# Fitting a minibinder to a Parcubacteria Fe-S cluster protein

The starting design is a helical minibinder of 94 residues that lays three helices against its target, an Fe-S cluster protein from the Parcubacteria group. All structures and effects on binding here are computed estimates, not measurements.

Target sequence: MSFYREKILDHYSNPRNAGVLQDADCAHHLDNPLCGDAIDVFVKLRDNKIVDIAFQAGGCAISIAAMSMLSEKVKGMSRDAVLKLSEDDIIALLGIPLTMSRIKCGTLGLNALQSAIQKYDKQRTTKNSRS

Starting design: DEEEEEFEEELDIIDKVMRELLRAIRRLRKNRKGELSEEVVKEIARMVVKRNLKKLRKFYPDMSEEELVEFFFRIFVHNGGGDEYFRFRFLLAQ

This is the structural model for those sequences.
Amino acid sequence: MSFYREKILDHYSNPRNAGVLQDADCAHHLDNPLCGDAIDVFVKLRDNKIVDIAFQAGGCAISIAAMSMLSEKVKGMSRDAVLKLSEDDIIALLGIPLTMSRIKCGTLGLNALQSAIQKYDKQRTTKNSRS
Amino acid sequence: DEEEEEFEEELDIIDKVMRELLRAIRRLRKNRKGELSEEVVKEIARMVVKRNLKKLRKFYPDMSEEELVEFFFRIFVHNGGGDEYFRFRFLLAQ
């Protein structure tokens, strides 16, 4: 418990990849009006892989900590692999049992990331360009 | 189980303090141009920490009020509540 608690608090107070990417290939914003959480995700893609990611978030500790951990996990992953990530992967990143409401807060960043990639894929297919 | 419940309570007080801080900042900006200094934000954080000190001491008995203020200030600088706070963070970072 103590190791995972400290990891979550560290990622909350010192989020990795916090910020923006001026040269992002895709970006997406989501908010959850029920709890007031919000996130912006910025992604740079090369050769079907995530080569850079940034995010800015406000809200509960778990949403921020989960996105911080997720941002480290997805660097170097193919976009197809990222699109297959699920709530179970967020549970695994957090590493401790939390209420389902906390787990749902933790999925906000994943949903925003996947939406950004899905929008980019649609634009790429229409414009016959690579992303 | 008891460790689980204690961590949920710890997260609850952290989230409560941050919500109060963000609400106070949002209220201040509503009627002003939104020029916020580190000192103004820390003063607000000090008031919010003091209001919640009893509960905060339960989980952080060895942290001074100033250390608690710095903790929440760091979170405020790195995180915000949506697009509006996005621009605010950049202003503080410059």

On binder helix 1, F7 and L11 cover a largely hydrophobic target patch that includes I8, L9, I62 and I96. Around them, the binder's E8, D12 and D15 form salt bridges with target R102, and its E10 pairs with target R5. Helix 3 runs past target residues Y12 to P15, and helix 4 reaches target V20 and Q56.

Each variant is made from the template, meaning the best design so far, and compared with it. All mutations are in the binder.

## Helices 3 and 4 and the loop between them

H78N replaces a helix 3 histidine that rests against target P15. Following this mutation, predicted binding is greatly enhanced. The binder shifts, and N78 hydrogen-bonds to target N14 and the backbone of target S13. Binder R89 gains a hydrogen bond to target H29, while binder R74 loses its bond to target N14. A compact amide probably suits this polar helix end better than a ring does. H78N joins the template.

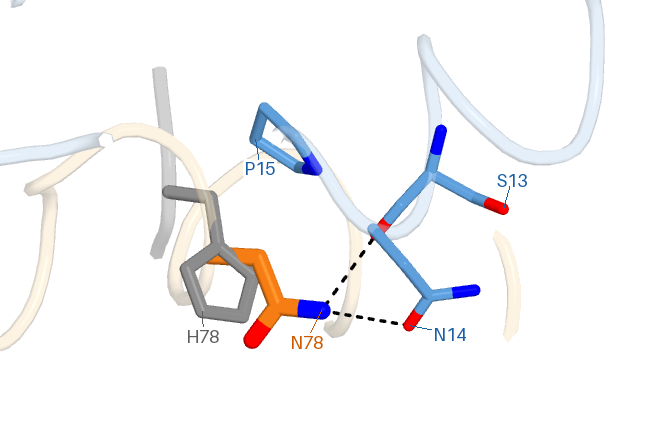
H78N beside target S13, N14 and P15, with the old side chain in gray, the new one in orange and target residues in blue. Each close-up shows one of several predicted models, with close polar atoms joined by dashes; the discussion ignores those that don't recur across predictions.

G80I alters a loop glycine with no steady target contact, and F90Y alters a helix 4 ring lying on target A57 and G58. This variant is predicted to be a weaker binder than the template. I80 meets target G58, while Y90 touches target A38 and hydrogen-bonds to the backbone of target G36. Binder N78 loses its bond to target N14. Either a stiffer loop or a displaced ring could be responsible.

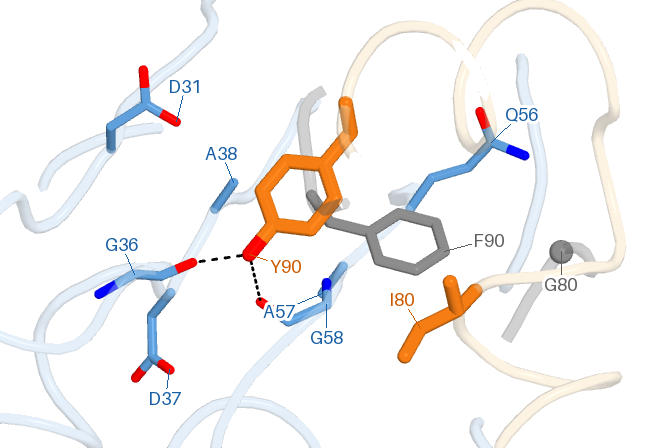
G80I and F90Y, with target residues including G36, A38, A57 and G58.

## Helices 1 and 3 around target Y12, C60 and R102

E10L and D15A remove two acids from helix 1. E10 pairs with target R5, while D15 touches target C60, hydrogen-bonds to the backbone of target A61 and pairs with target R102. With both mutations, the modelled binder holds the target less firmly. It moves, leaving L10 against target M1 and A15 without a steady partner. The lost polar contacts are a plausible cause, though the cost cannot be assigned to either mutation.

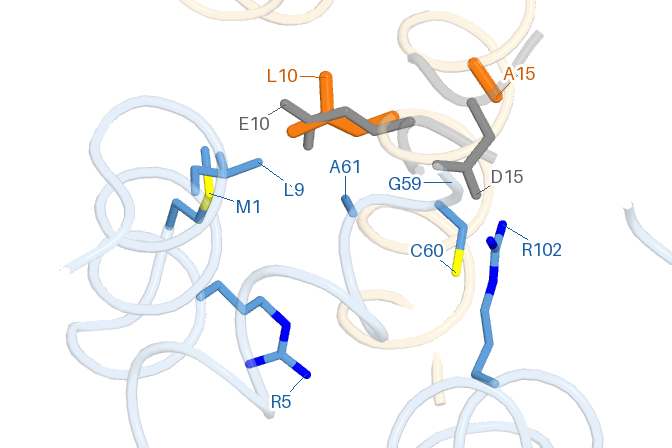
E10L and D15A, with target residues including M1, R5, C60, A61 and R102.

M18R puts a positive charge on helix 1, where methionine only grazes target Y12. Following the mutation, computed binding is reduced. R18 lies against target G59, the binder shifts, and hydrogen bonds to target N14 and H29 disappear. Making room for arginine may pull the binder away from more useful contacts.

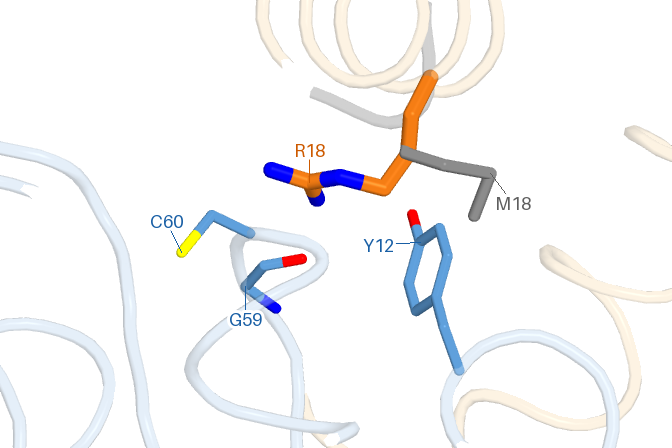
M18R near target Y12, G59 and C60.

N79Q lengthens a helix 3 side chain that hydrogen-bonds to the backbone of target Y12 and sits against target P15 and I64. The variant is predicted to bind neither more strongly nor more weakly, so the template stays. Of those partners, Q79 keeps only I64. The contacts do not explain why this costs so little.

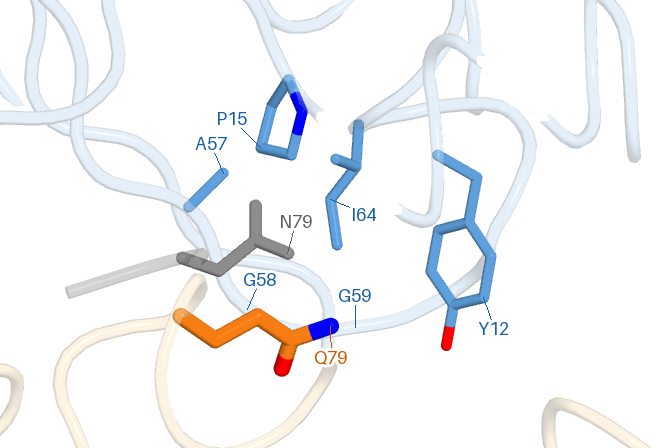
N79Q among target residues including Y12, P15 and I64.

E8Y and D15S replace two acids that pair with target R102. E8 also hydrogen-bonds to the backbone of target T99, as D15 does to that of target A61. With these mutations, the binder is expected to hold the target less firmly. In a shifted pose, Y8 leans on target R102 and bonds to the backbone of target P97, while S15 keeps the A61 bond. Removing both charges near an arginine may be too costly, but neither mutation is tested alone.

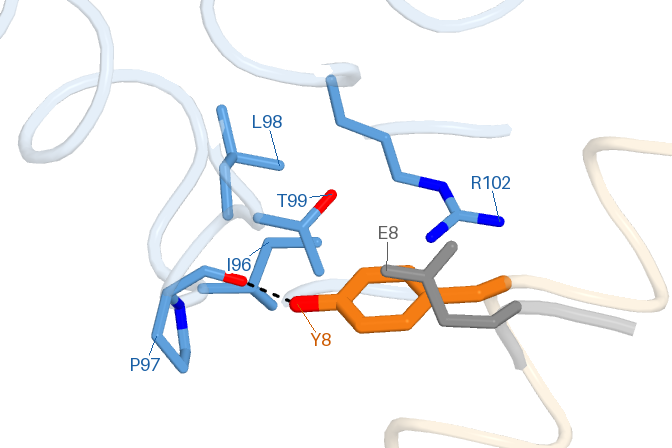
E8Y with target I96, P97, L98, T99 and R102.

D15T changes only the aspartate that contacts target C60, A61 and R102. Following this mutation, predicted binding is sharply reduced. T15 finds no stable partner, the binder moves, and helix 4 loses contacts with target H29 and G58. Threonine is neutral and branches close to the backbone, and either property might fit poorly here.

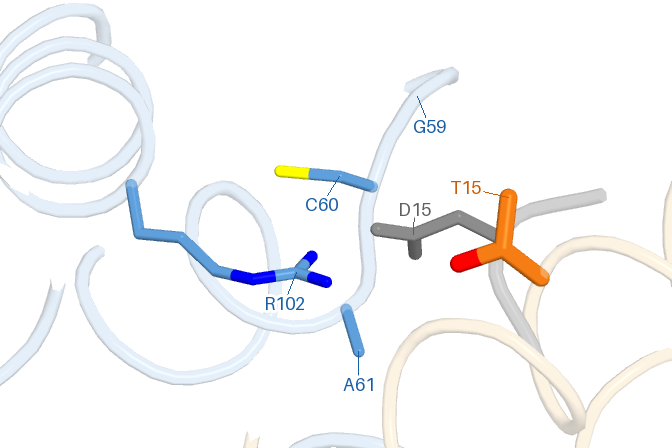
D15T near target G59, C60, A61 and R102.

E8Y now comes with D83T. E8 engages target T99 and R102, whereas D83, in a loop, has no steady target contact. This variant is predicted to be the stronger binder. Y8 lies against target I96 and R102 and hydrogen-bonds to the backbone of target P97, a setting that plausibly suits a ring tipped with a hydroxyl. T83 makes no lasting contact, yet nearby binder Y85 gains target D40 and F42, and binder R89 settles against D40 too. Binder D15 loses its salt bridge. Either mutation could account for the gain, and both join H78N in the template.

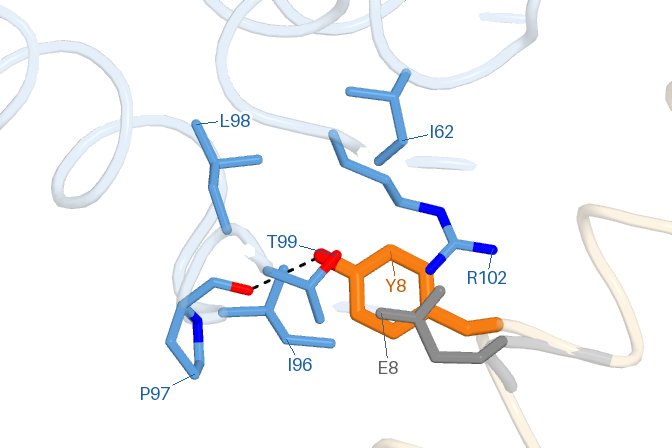
E8Y with target residues including I96, P97 and R102.

D15T is made on this new template, where D15 touches target C60 and bonds to the backbone of target A61. With threonine, the modelled binder holds the target far less firmly. T15 keeps both contacts, but the binder's N79 leaves target P15 and its R89 loses the bond to target H29. D15 has no salt bridge to lose here, so the likelier lesson is that aspartate helps seat the whole binder in a way threonine cannot.

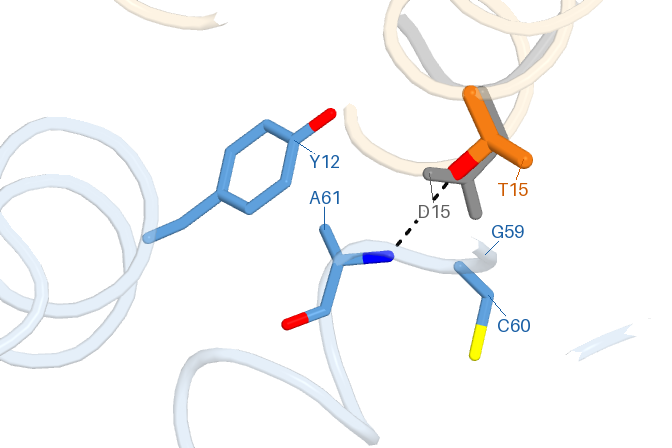
D15T beside target Y12, G59, C60 and A61.

## Helix 4 and the target's strands

F71L replaces a helix 3 ring that just brushes target S13, and F90W enlarges the helix 4 ring covering target A38, Q56, A57 and G58. Following these mutations, computed binding is reduced. Neither new residue keeps a steady contact, and binder Y85 loses its hydrogen bond to target D40. Tryptophan may be too large for this site, although F71L could contribute.

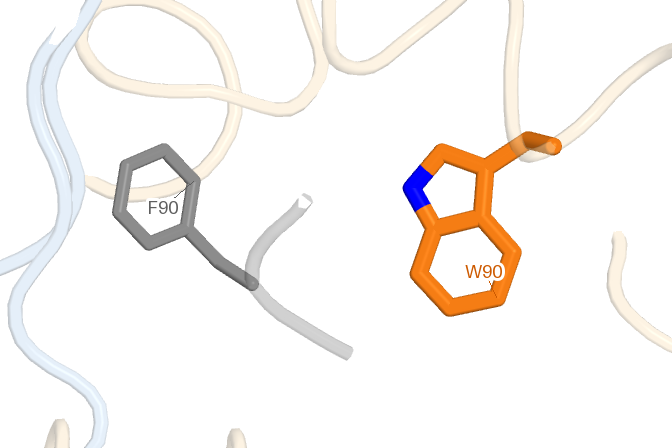
F90W, with the old binder laid onto the new pose and no target residue close enough to draw.

L91N makes a helix 4 leucine polar, at a position with no steady target contact. The variant is predicted to be the weaker binder. N91 also stays off the target, but binder Y85 and R89 lose contacts at target D40 and F42. The leucine may work indirectly by holding helix 4 in shape, since asparagine is less favorable in helices.

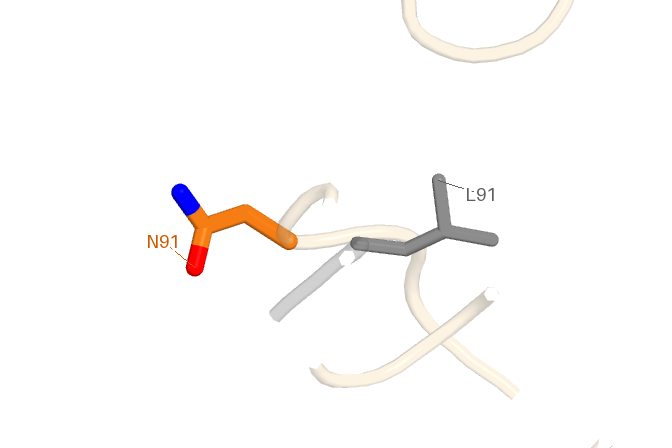
L91N, with no target residue near enough to be shown.

## Along helix 1 and into the loops

F7N replaces the helix 1 ring nestled among target Y4, R5, I8, L9 and I96. With asparagine, the binder is expected to hold the target less firmly. N7 only skims target R5, and distant binder Y85 loses target V20 and F42. A small polar side chain presumably cannot cover this broad, mostly nonpolar patch.

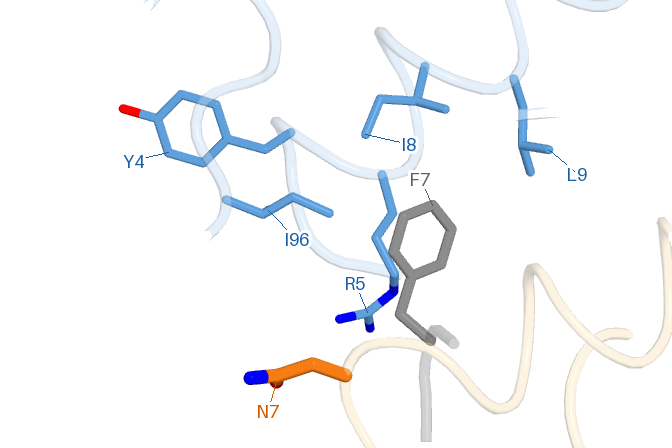
F7N with target Y4, R5, I8, L9 and I96.

D15T is next paired with G80N. D15 contacts target C60 and A61, and loop residue G80 lightly touches target Q56. Following both mutations, predicted binding is greatly reduced. T15 keeps its local contacts and the N80 backbone bonds to target Q56, but the binder's N78 and Y85 lose their hydrogen bonds to target N14 and D40, respectively. D15T alone is similarly costly, so it probably explains much of the loss.

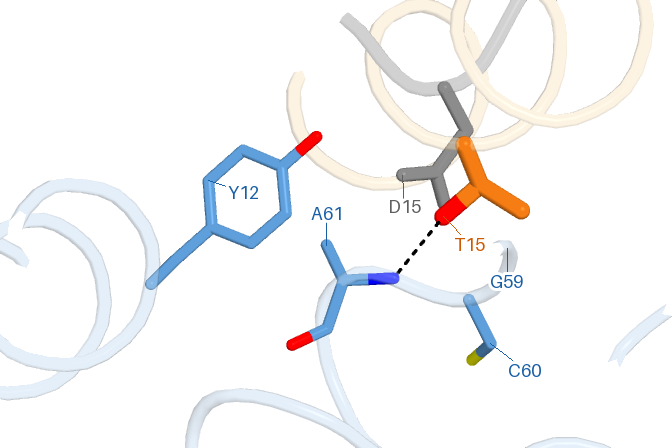
D15T in the double variant, with target Y12, G59, C60 and A61.

R32E reverses the charge of a loop residue that has no regular partner on the target. In the prediction, the variant is neither a stronger nor a weaker binder. E32 likewise makes no steady contact, suggesting that charge here matters little. The template keeps R32.

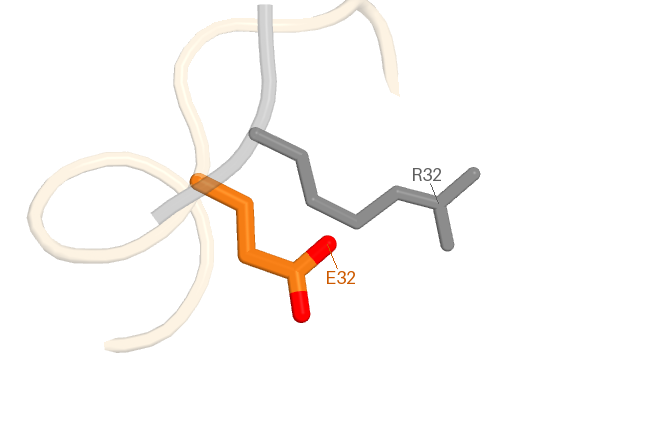
R32E, with no target residue close enough to appear.

I14L and L22R both lie on helix 1, where I14 rests on target Y12 and L22 has no steady contact. With this pair, the modelled binder holds the target less firmly. L14 still meets target Y12 and R22 just reaches target G59, while binder N78 and Y85 lose hydrogen bonds to target N14 and D40. Altered branching or the added charge might disturb the fit, but the two cannot be separated.

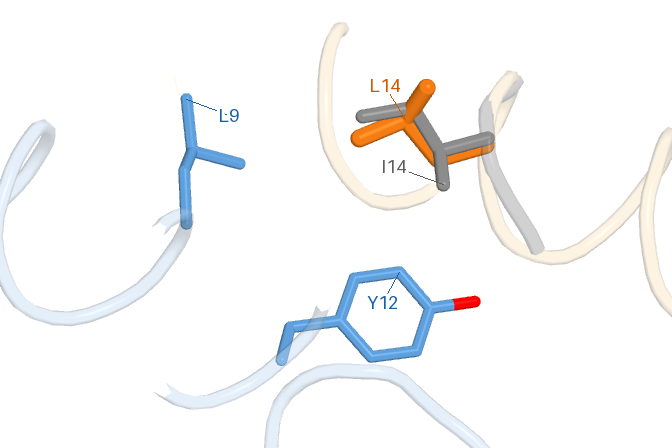
I14L beside target L9 and Y12.

E10H replaces the helix 1 glutamate that forms a salt bridge with target R5. Following this mutation, predicted binding is sharply reduced. H10 lies against target L9 instead, the binder shifts, and its N78 loses the bonds to target S13 and N14. As leucine also gives up the bridge in the earlier E10L and D15A pair, a reasonable inference is that the charge helps hold the binder in place.

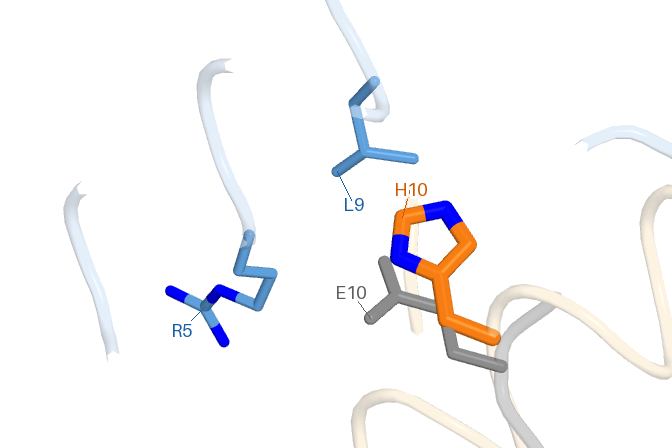
E10H with target R5 and L9.

## The interface as a whole

The best design carries E8Y, H78N and D83T. It is predicted to bind far better than the starting design, and its interface is modelled with confidence.

Final design: DEEEEEFYEELDIIDKVMRELLRAIRRLRKNRKGELSEEVVKEIARMVVKRNLKKLRKFYPDMSEEELVEFFFRIFVNNGGGTEYFRFRFLLAQ

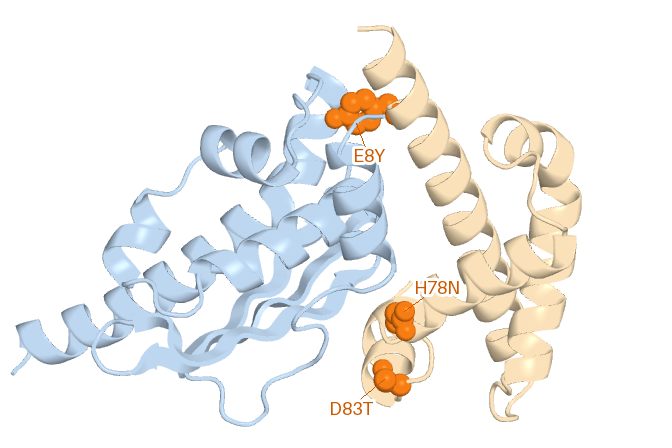
The final complex, with the target in pale blue, the binder in pale orange and side chains that differ from the start as orange spheres.

On binder helix 1, the predictions favor a large nonpolar ring at position 7 for the patch around target I8 and L9, an acid at 10 for target R5, and aspartate at 15 beside target C60 and A61. Tyrosine at 8, facing target I96, P97 and R102, is favored in combination with threonine at 83. On helix 3, the clearest gain comes from a small amide at 78 that bonds to target S13 and N14, while 79 accepts either asparagine or glutamine. On helix 4, the favored design sets Y85, R89 and F90 against the target's strands, with L91 as likely support.

The predictions argue most strongly against threonine at binder position 15 and histidine at 10, and also against asparagine at 7 or 91 and arginine at 18. Larger rings at 90 look unpromising, though they appear only in paired mutations. Above all, they favor keeping all three helices seated, because a new local contact often comes with losses elsewhere in the interface.